Target, translation initiation factor IF-3 from Bifidobacterium: MRIGVIISDEPRINDEIRVSQVRLIGPNGEQVGVIATSVALNLAKEANLDLVEVAPNAKPPVAKLIDYGKFKYNEKIKAREGTVVIRAPRKSRRSASA

Starting minibinder, 86 residues: SEEEEKRELITALRIFARMARKSKDNPKGRKMRRGMKKVFAKIDEEEMEEYLEDLEEDEDTSEEDGEYVREAMEEYKEERRRERRQ

In silico complex, binder last:
Amino acid sequence: MRIGVIISDEPRINDEIRVSQVRLIGPNGEQVGVIATSVALNLAKEANLDLVEVAPNAKPPVAKLIDYGKFKYNEKIKAREGTVVIRAPRKSRRSASA
Amino acid sequence: SEEEEKRELITALRIFARMARKSKDNPKGRKMRRGMKKVFAKIDEEEMEEYLEDLEEDEDTSEEDGEYVREAMEEYKEERRRERRQ
Repeated sequence: MRIGVIISDEPRINDEIRVSQVRLIGPNGEQVGVIATSVALNLAKEANLDLVEVAPNAKPPVAKLIDYGKFKYNEKIKAREGTVVIRAPRKSRRSASA
Repeated sequence: SEEEEKRELITALRIFARMARKSKDNPKGRKMRRGMKKVFAKIDEEEMEEYLEDLEEDEDTSEEDGEYVREAMEEYKEERRRERRQ
């Protein structure tokens, strides 16, 4: 029985990361190197970003600073209200309305 | 412990400096610099030179990152002095 299958497909973020060290990748793809997870979490909080474990099987796991909570929140909204795909308001149409 | 906290603050300063240098002219760079100011606020002015020396001795600290942190700390100190003159 696999009732919790959906739970296991998500990357770990922020407080869900339990390892002691991660290889950190910065928001512009900067390779920071191996640091303590506590330090990486503090950096994320100070920068108003999320720490996302993108490669859990690496040695040590790889984590990246990105705004992941925004994507996660949008996924929840789509699941509750149905998918809302906005196609009409694009950058070119926005520029015309100026 | 105090020694562990000191090492974590030094590591945060180094990483913020590296990311700030890579993010010139955008909002993420300004956030990195604000993060540095928050770390400086946790350090007594008397201890700041010791933190800089320990940071500069760390093998993980490049010369560019160390210089960036030192310049940022000098600006922070100057800002504090101007506030006291009010």

The site on the target is a nonpolar patch, including Val32, Ile35, Leu43, Ala47 and Leu65, bordered by acidic Glu46 and a loop carrying Pro27, Asn28 and Glu30. The binder meets it with its first two helices and the loop between them.

All structures and binding outcomes here come from computation, not measurement. Each variant is made from, and compared with, the parent sequence, meaning the best design so far.

## Met19Trp

The binder's Met19, in helix 1, rests against target Leu65. Would Met19Trp help or hurt the interaction?

It is predicted to hurt. No reliable bound structure emerges, so crowding by the rigid ring is only a guess.

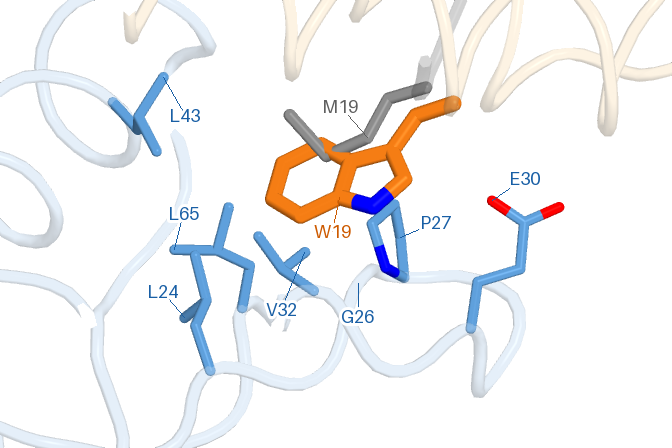
Met19Trp near target Pro27, Val32 and Leu65, with the old side chain gray, the new one orange and target residues blue. These views use one predicted model apiece and draw its polar contacts as dashes; the discussion ignores those that don't recur across predictions.

## Phe16Trp and Lys31Ala

Binder Phe16, in helix 1, lies against target Leu43 and Glu46, while Lys31, in helix 2, grazes target Glu46, Ala47 and Asn48. Does a variant with Phe16Trp and Lys31Ala bind more tightly or more loosely?

More loosely, by prediction. Its placement is uncertain, and neither swap can be blamed alone.

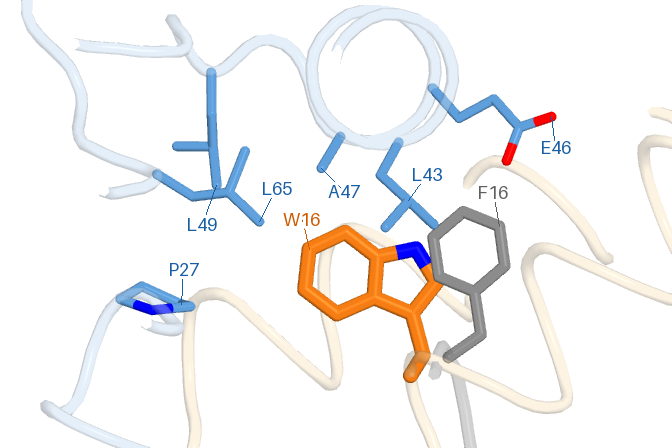
Phe16Trp near target Leu43, Glu46, Ala47 and Leu49.

## Gly35Asn

Gly35, in the binder's helix 2, only brushes target Glu46. Could Gly35Asn cost some grip?

Yes, the computed grip loosens. The model cannot place this variant with confidence; perhaps there is little room for a side chain here.

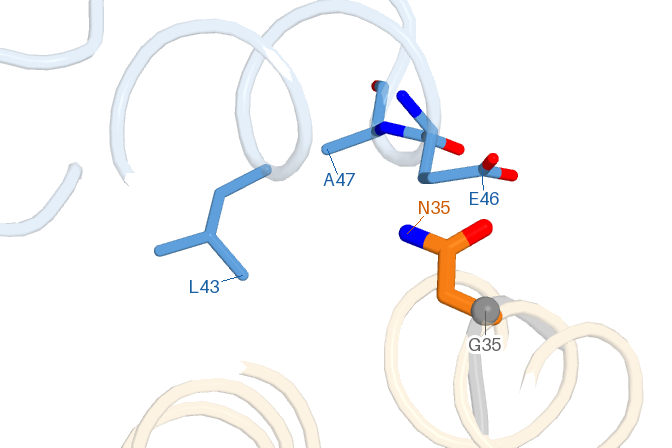
Gly35Asn laid onto the parent's pose, near target Leu43, Glu46 and Ala47.

## Pro27Glu and Glu50Asp

Neither the binder's Pro27, in helix 2, nor its Glu50, in helix 3, steadily touches the target. Could Pro27Glu with Glu50Asp give a tighter hold?

Yes, the predicted hold is tighter, and both swaps enter the parent sequence. Binder Glu27 forms a salt bridge with target Lys70, and binder Lys31 gains one with target Asp67. Asp50 makes no lasting contact, so these charge pairs are the likelier explanation, though the swaps are not tested separately.

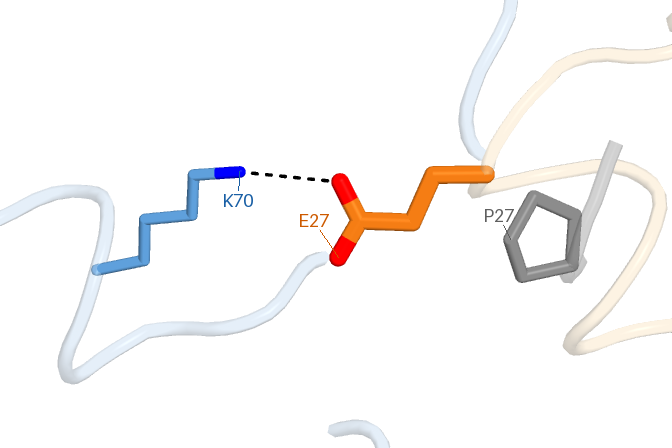
Pro27Glu with target Lys70.

## Ala12Lys

Ala12, in the binder's helix 1, just reaches target Leu43. Suppose Ala12Lys is introduced: what happens to binding?

Little change is predicted, and the parent keeps alanine. The lysine lies against target Asn42 and Leu43 and forms a salt bridge with Glu46. The cost of drawing a charge partly out of water may cancel these gains.

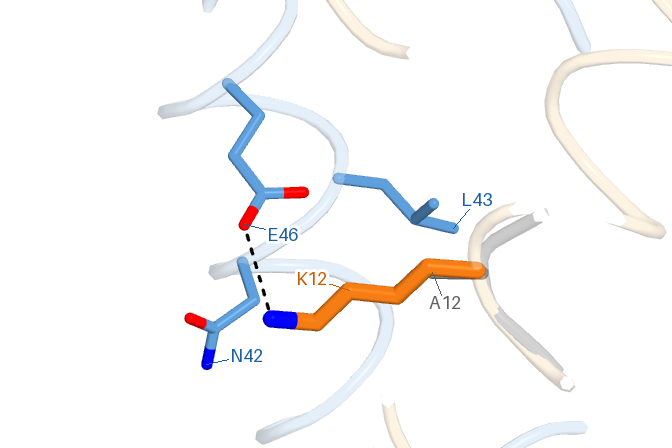
Ala12Lys with target Asn42, Leu43 and Glu46.

## Phe16Leu

Binder Phe16 now covers target Leu43, Glu46 and Ala47. Does Phe16Leu weaken or strengthen the grip?

It greatly weakens the predicted grip, leaving no dependable bound structure. Leucine is also nonpolar, but probably cannot replace the ring's broad face.

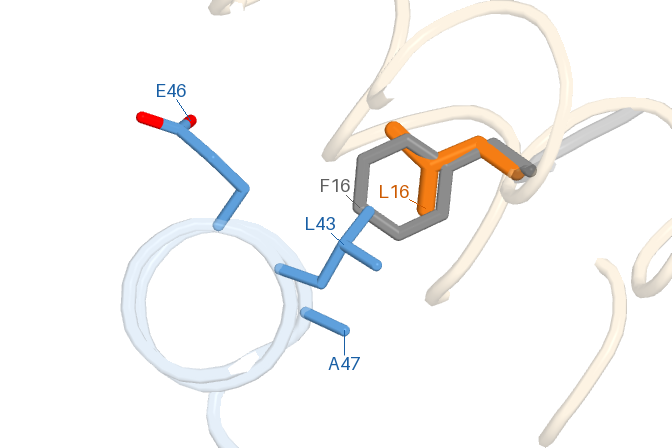
Phe16Leu with target Leu43, Glu46 and Ala47.

## Met32Ser

Met32, in the binder's helix 2, leans on target Pro27. Would Met32Ser help or hurt?

It hurts badly in the prediction, and the binder's position becomes uncertain. Small, polar serine may leave a gap where methionine supplies nonpolar bulk.

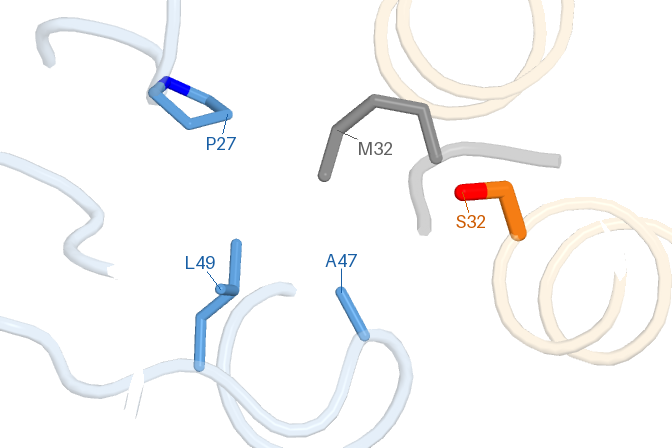
Met32Ser with target Pro27, Ala47 and Leu49.

## Lys38Glu

The binder's Lys38, also in helix 2, lies along target Glu46. Does the Lys38Glu variant bind more tightly or more loosely than the parent sequence?

More loosely, the model suggests. The new glutamate still touches target Glu46, bringing together two negative charges that probably repel.

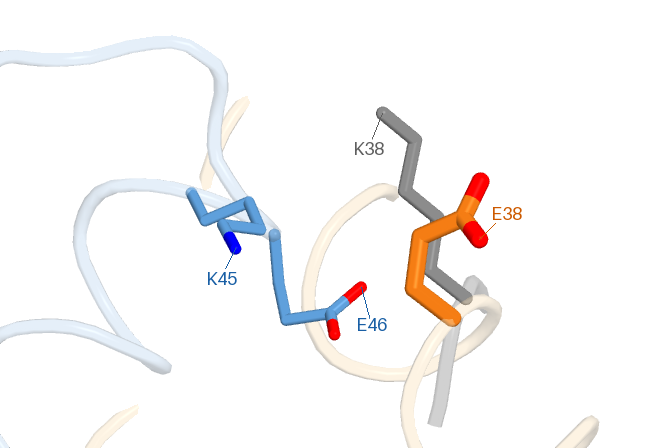
Lys38Glu with target Lys45 and Glu46.

## Phe16Glu

Could Phe16Glu, replacing the binder's ring over target Leu43, Glu46 and Ala47, cost some grip?

Yes, the predicted grip loosens sharply. There is no trustworthy structure to inspect, but an acid seems poorly matched to a nonpolar surface beside another acid.

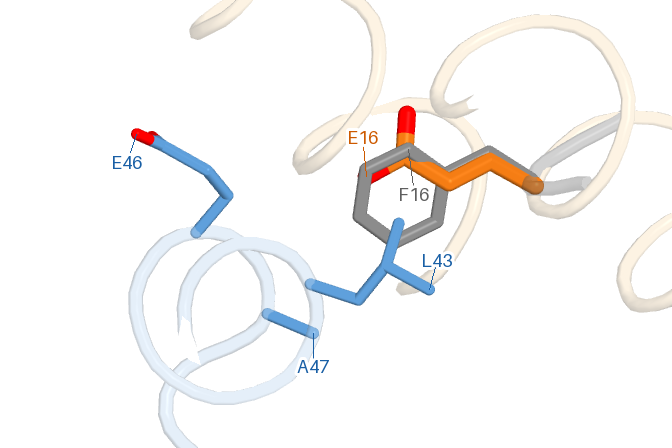
Phe16Glu laid onto the parent's pose, near target Leu43, Glu46 and Ala47.

## Lys28Asn

Binder Lys28, in helix 2, touches target Pro27 and Asn28 and hydrogen-bonds to that proline's backbone. Could Lys28Asn give a tighter hold?

Yes, the modelled hold tightens, and the swap is kept. The asparagine still rests on target Pro27, but the backbone hydrogen bond goes, as does binder Met32's contact with that proline. These contacts do not explain the gain.

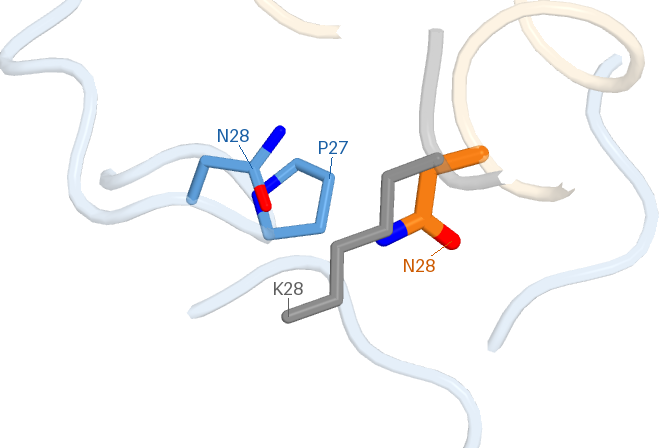
Binder Lys28Asn with target Pro27 and Asn28.

## Ser23Gly

Ser23, in the binder's connecting loop, hydrogen-bonds to target Asn28. What happens to binding with Ser23Gly?

It is expected to improve, and glycine joins the parent sequence. The glycine only grazes target Asn28 and Glu30, but binder Met32 regains its contact with target Pro27. Glycine allows backbone angles that other residues resist, which may let the helices settle better.

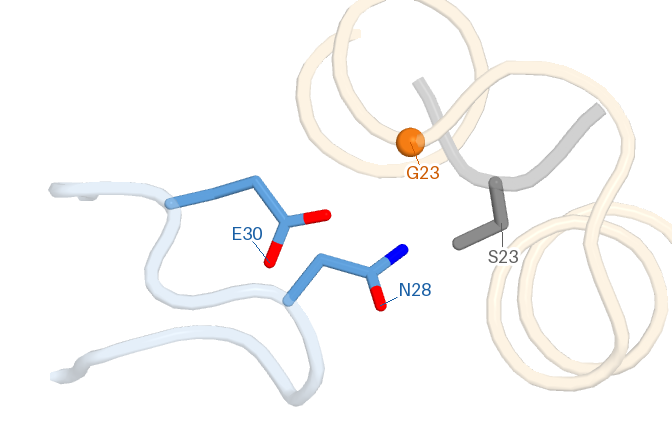
Ser23Gly with target Asn28 and Glu30.

## Met19His

Binder Met19 now nestles among target Gly26, Glu30, Val32 and Leu65. Would Met19His help or hurt?

It hurts predicted binding severely, and no convincing complex emerges. A stiff, polar ring probably suits this recess less than a flexible, nonpolar chain does.

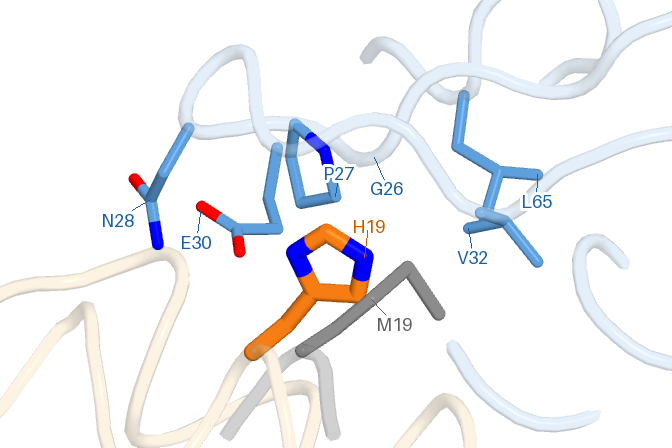
Met19His near target Gly26, Glu30, Val32 and Leu65.

## Met19Trp in the current parent

With binder Met19 in that same recess, does Met19Trp now make binding tighter or looser?

Far looser, by computation. Tryptophan keeps methionine's partners, adds target Leu24 and Pro27, and makes a backbone hydrogen bond to target Asn28. Binder Arg18 also gains contact with target Glu30, but binder Ile15 loses target Ile35. The bulky ring may shift helix 1 out of place, so more contacts need not mean a better fit.

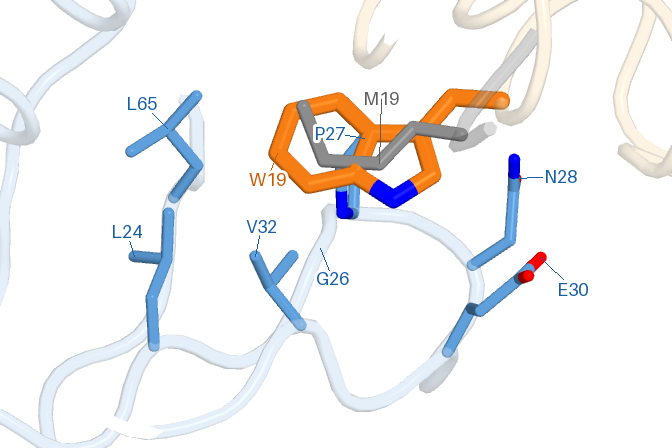
Met19Trp near target Leu24, Pro27, Asn28, Val32 and Leu65.

## Gly35Asn in the current parent

Binder Gly35 now lightly touches target Glu46 and Ala47. Could Gly35Asn cost grip in this setting?

Yes, the predicted loss is large. Again the binder cannot be placed reliably, which is consistent with a tight space but does not prove it.

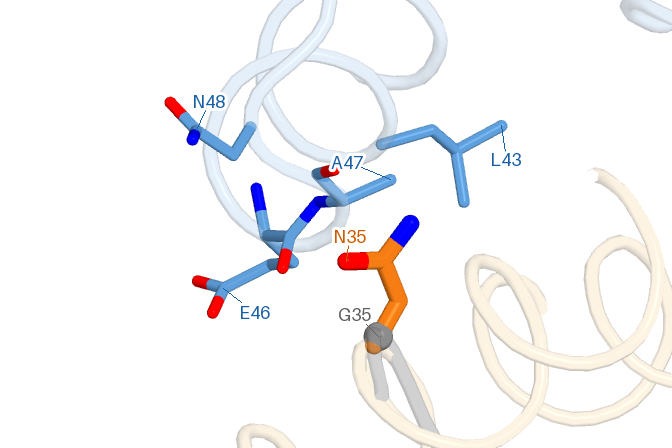
Gly35Asn laid onto the parent's pose, near target Leu43, Glu46, Ala47 and Asn48.

## Ala12Gly

Binder Ala12 still only skims target Leu43. Could Ala12Gly give a tighter hold?

No, the computed hold is looser. Glycine skims the same leucine, while binder Met32 loses target Pro27. Removing the methyl group may make helix 1 less stable and leaves less nonpolar surface.

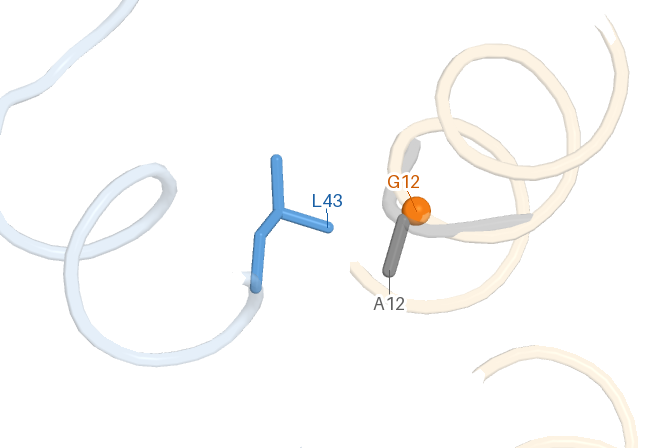
Ala12Gly with target Leu43.

## Ile15Thr and Phe16Gln

In helix 1, binder Ile15 contacts target Val32, Ile35 and Leu43, and binder Phe16 covers target Leu43, Glu46 and Ala47. Suppose Ile15Thr and Phe16Gln arrive together: what happens?

Predicted binding weakens greatly. Threonine loses target Ile35, and glutamine packs only against Leu43, though it hydrogen-bonds to Glu46. Binder Met19 and Met32 gain contacts, while a hydrogen bond between binder Asn28 and target Asn28 disappears. Reduced nonpolar coverage is the likely cause, with each swap's share unknown.

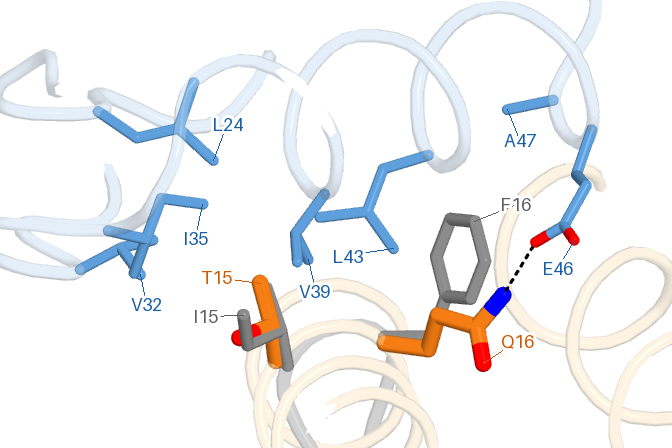
Ile15Thr and Phe16Gln near target Val32, Ile35, Leu43, Glu46 and Ala47.

## Phe16Leu in the current parent

Binder Phe16 still spans target Leu43, Glu46 and Ala47. Does Phe16Leu weaken or strengthen this parent's grip?

It weakens the modelled grip by a wide margin. Leucine reaches only target Leu43, binder Met19 loses target Gly26, and binder Lys31 sits near the like charge of target Lys70. The smaller side chain apparently underfills the patch.

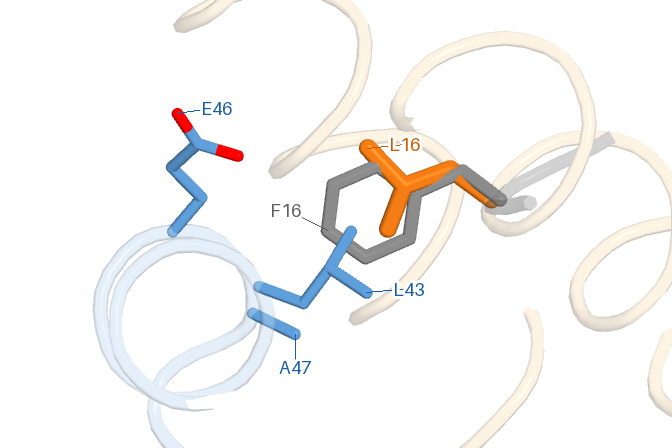
Phe16Leu with target Leu43, Glu46 and Ala47.

## Ala12Met

Would Ala12Met, at the binder's glancing contact with target Leu43, help or hurt?

It helps greatly in the prediction and is carried forward. Methionine lies across target Asn42, Leu43 and Glu46, and binder Glu8 gains a hydrogen bond to target Asn42. Lysine reaches the same residues without benefit, so the advantage probably lies in filling this space with an uncharged, nonpolar chain.

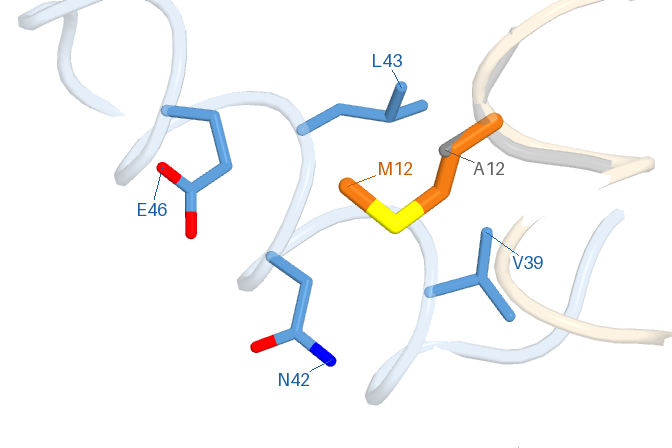
Ala12Met with target Val39, Asn42, Leu43 and Glu46.

## Met12Leu

With binder Met12 against target Asn42, Leu43 and Glu46, does the Met12Leu variant bind more tightly or more loosely?

Neither; it is predicted to bind about as well, and methionine stays. Leucine retains target Asn42 and Leu43, suggesting that the Glu46 contact is dispensable here.

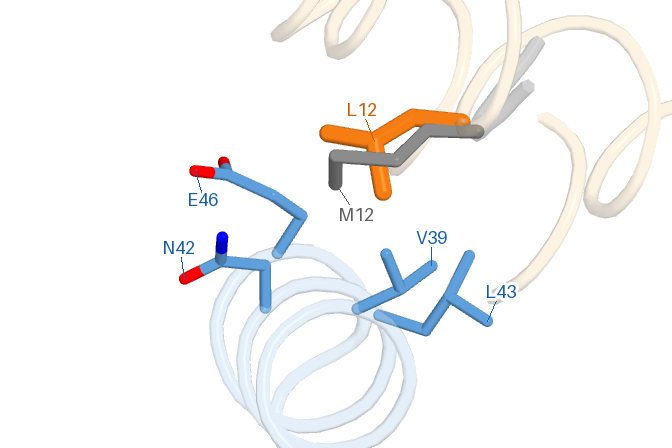
Met12Leu with target Val39, Asn42, Leu43 and Glu46.

## What this target wants

The best design carries Ala12Met, Ser23Gly, Pro27Glu, Lys28Asn and Glu50Asp. It is predicted to bind far better than the start, and its interface is modelled with confidence.

Final sequence: SEEEEKRELITMLRIFARMARKGKDNENGRKMRRGMKKVFAKIDEEEMEDYLEDLEEDEDTSEEDGEYVREAMEEYKEERRRERRQ

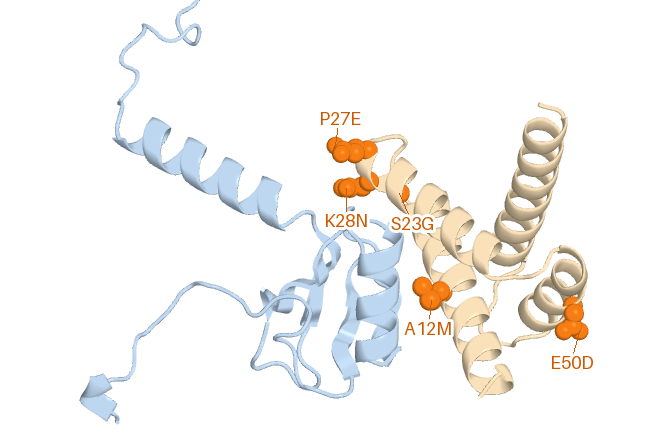
The final complex, with the target pale blue, the binder pale orange and side chains that differ from the start as orange spheres.

The predictions favor a nonpolar stripe along the binder's helix 1: methionine or leucine at 12 and phenylalanine at 16 over target Leu43, and flexible methionine at 19 against target Val32 and Leu65. Binder Ile15 completes the stripe, although it is never changed alone.

Along the binder's loop and helix 2, they favor glycine at 23 and 35, with asparagine at 28 and methionine at 32 against target Pro27. Complementary charges appear useful at the rim, where binder Glu27, Lys31 and Lys42 pair with target Lys70, Asp67 and Glu46, respectively.

They disfavor smaller or polar replacements for binder Phe16, histidine or tryptophan at 19, glycine at 12, serine at 32, asparagine at 35, and an acid facing target Glu46.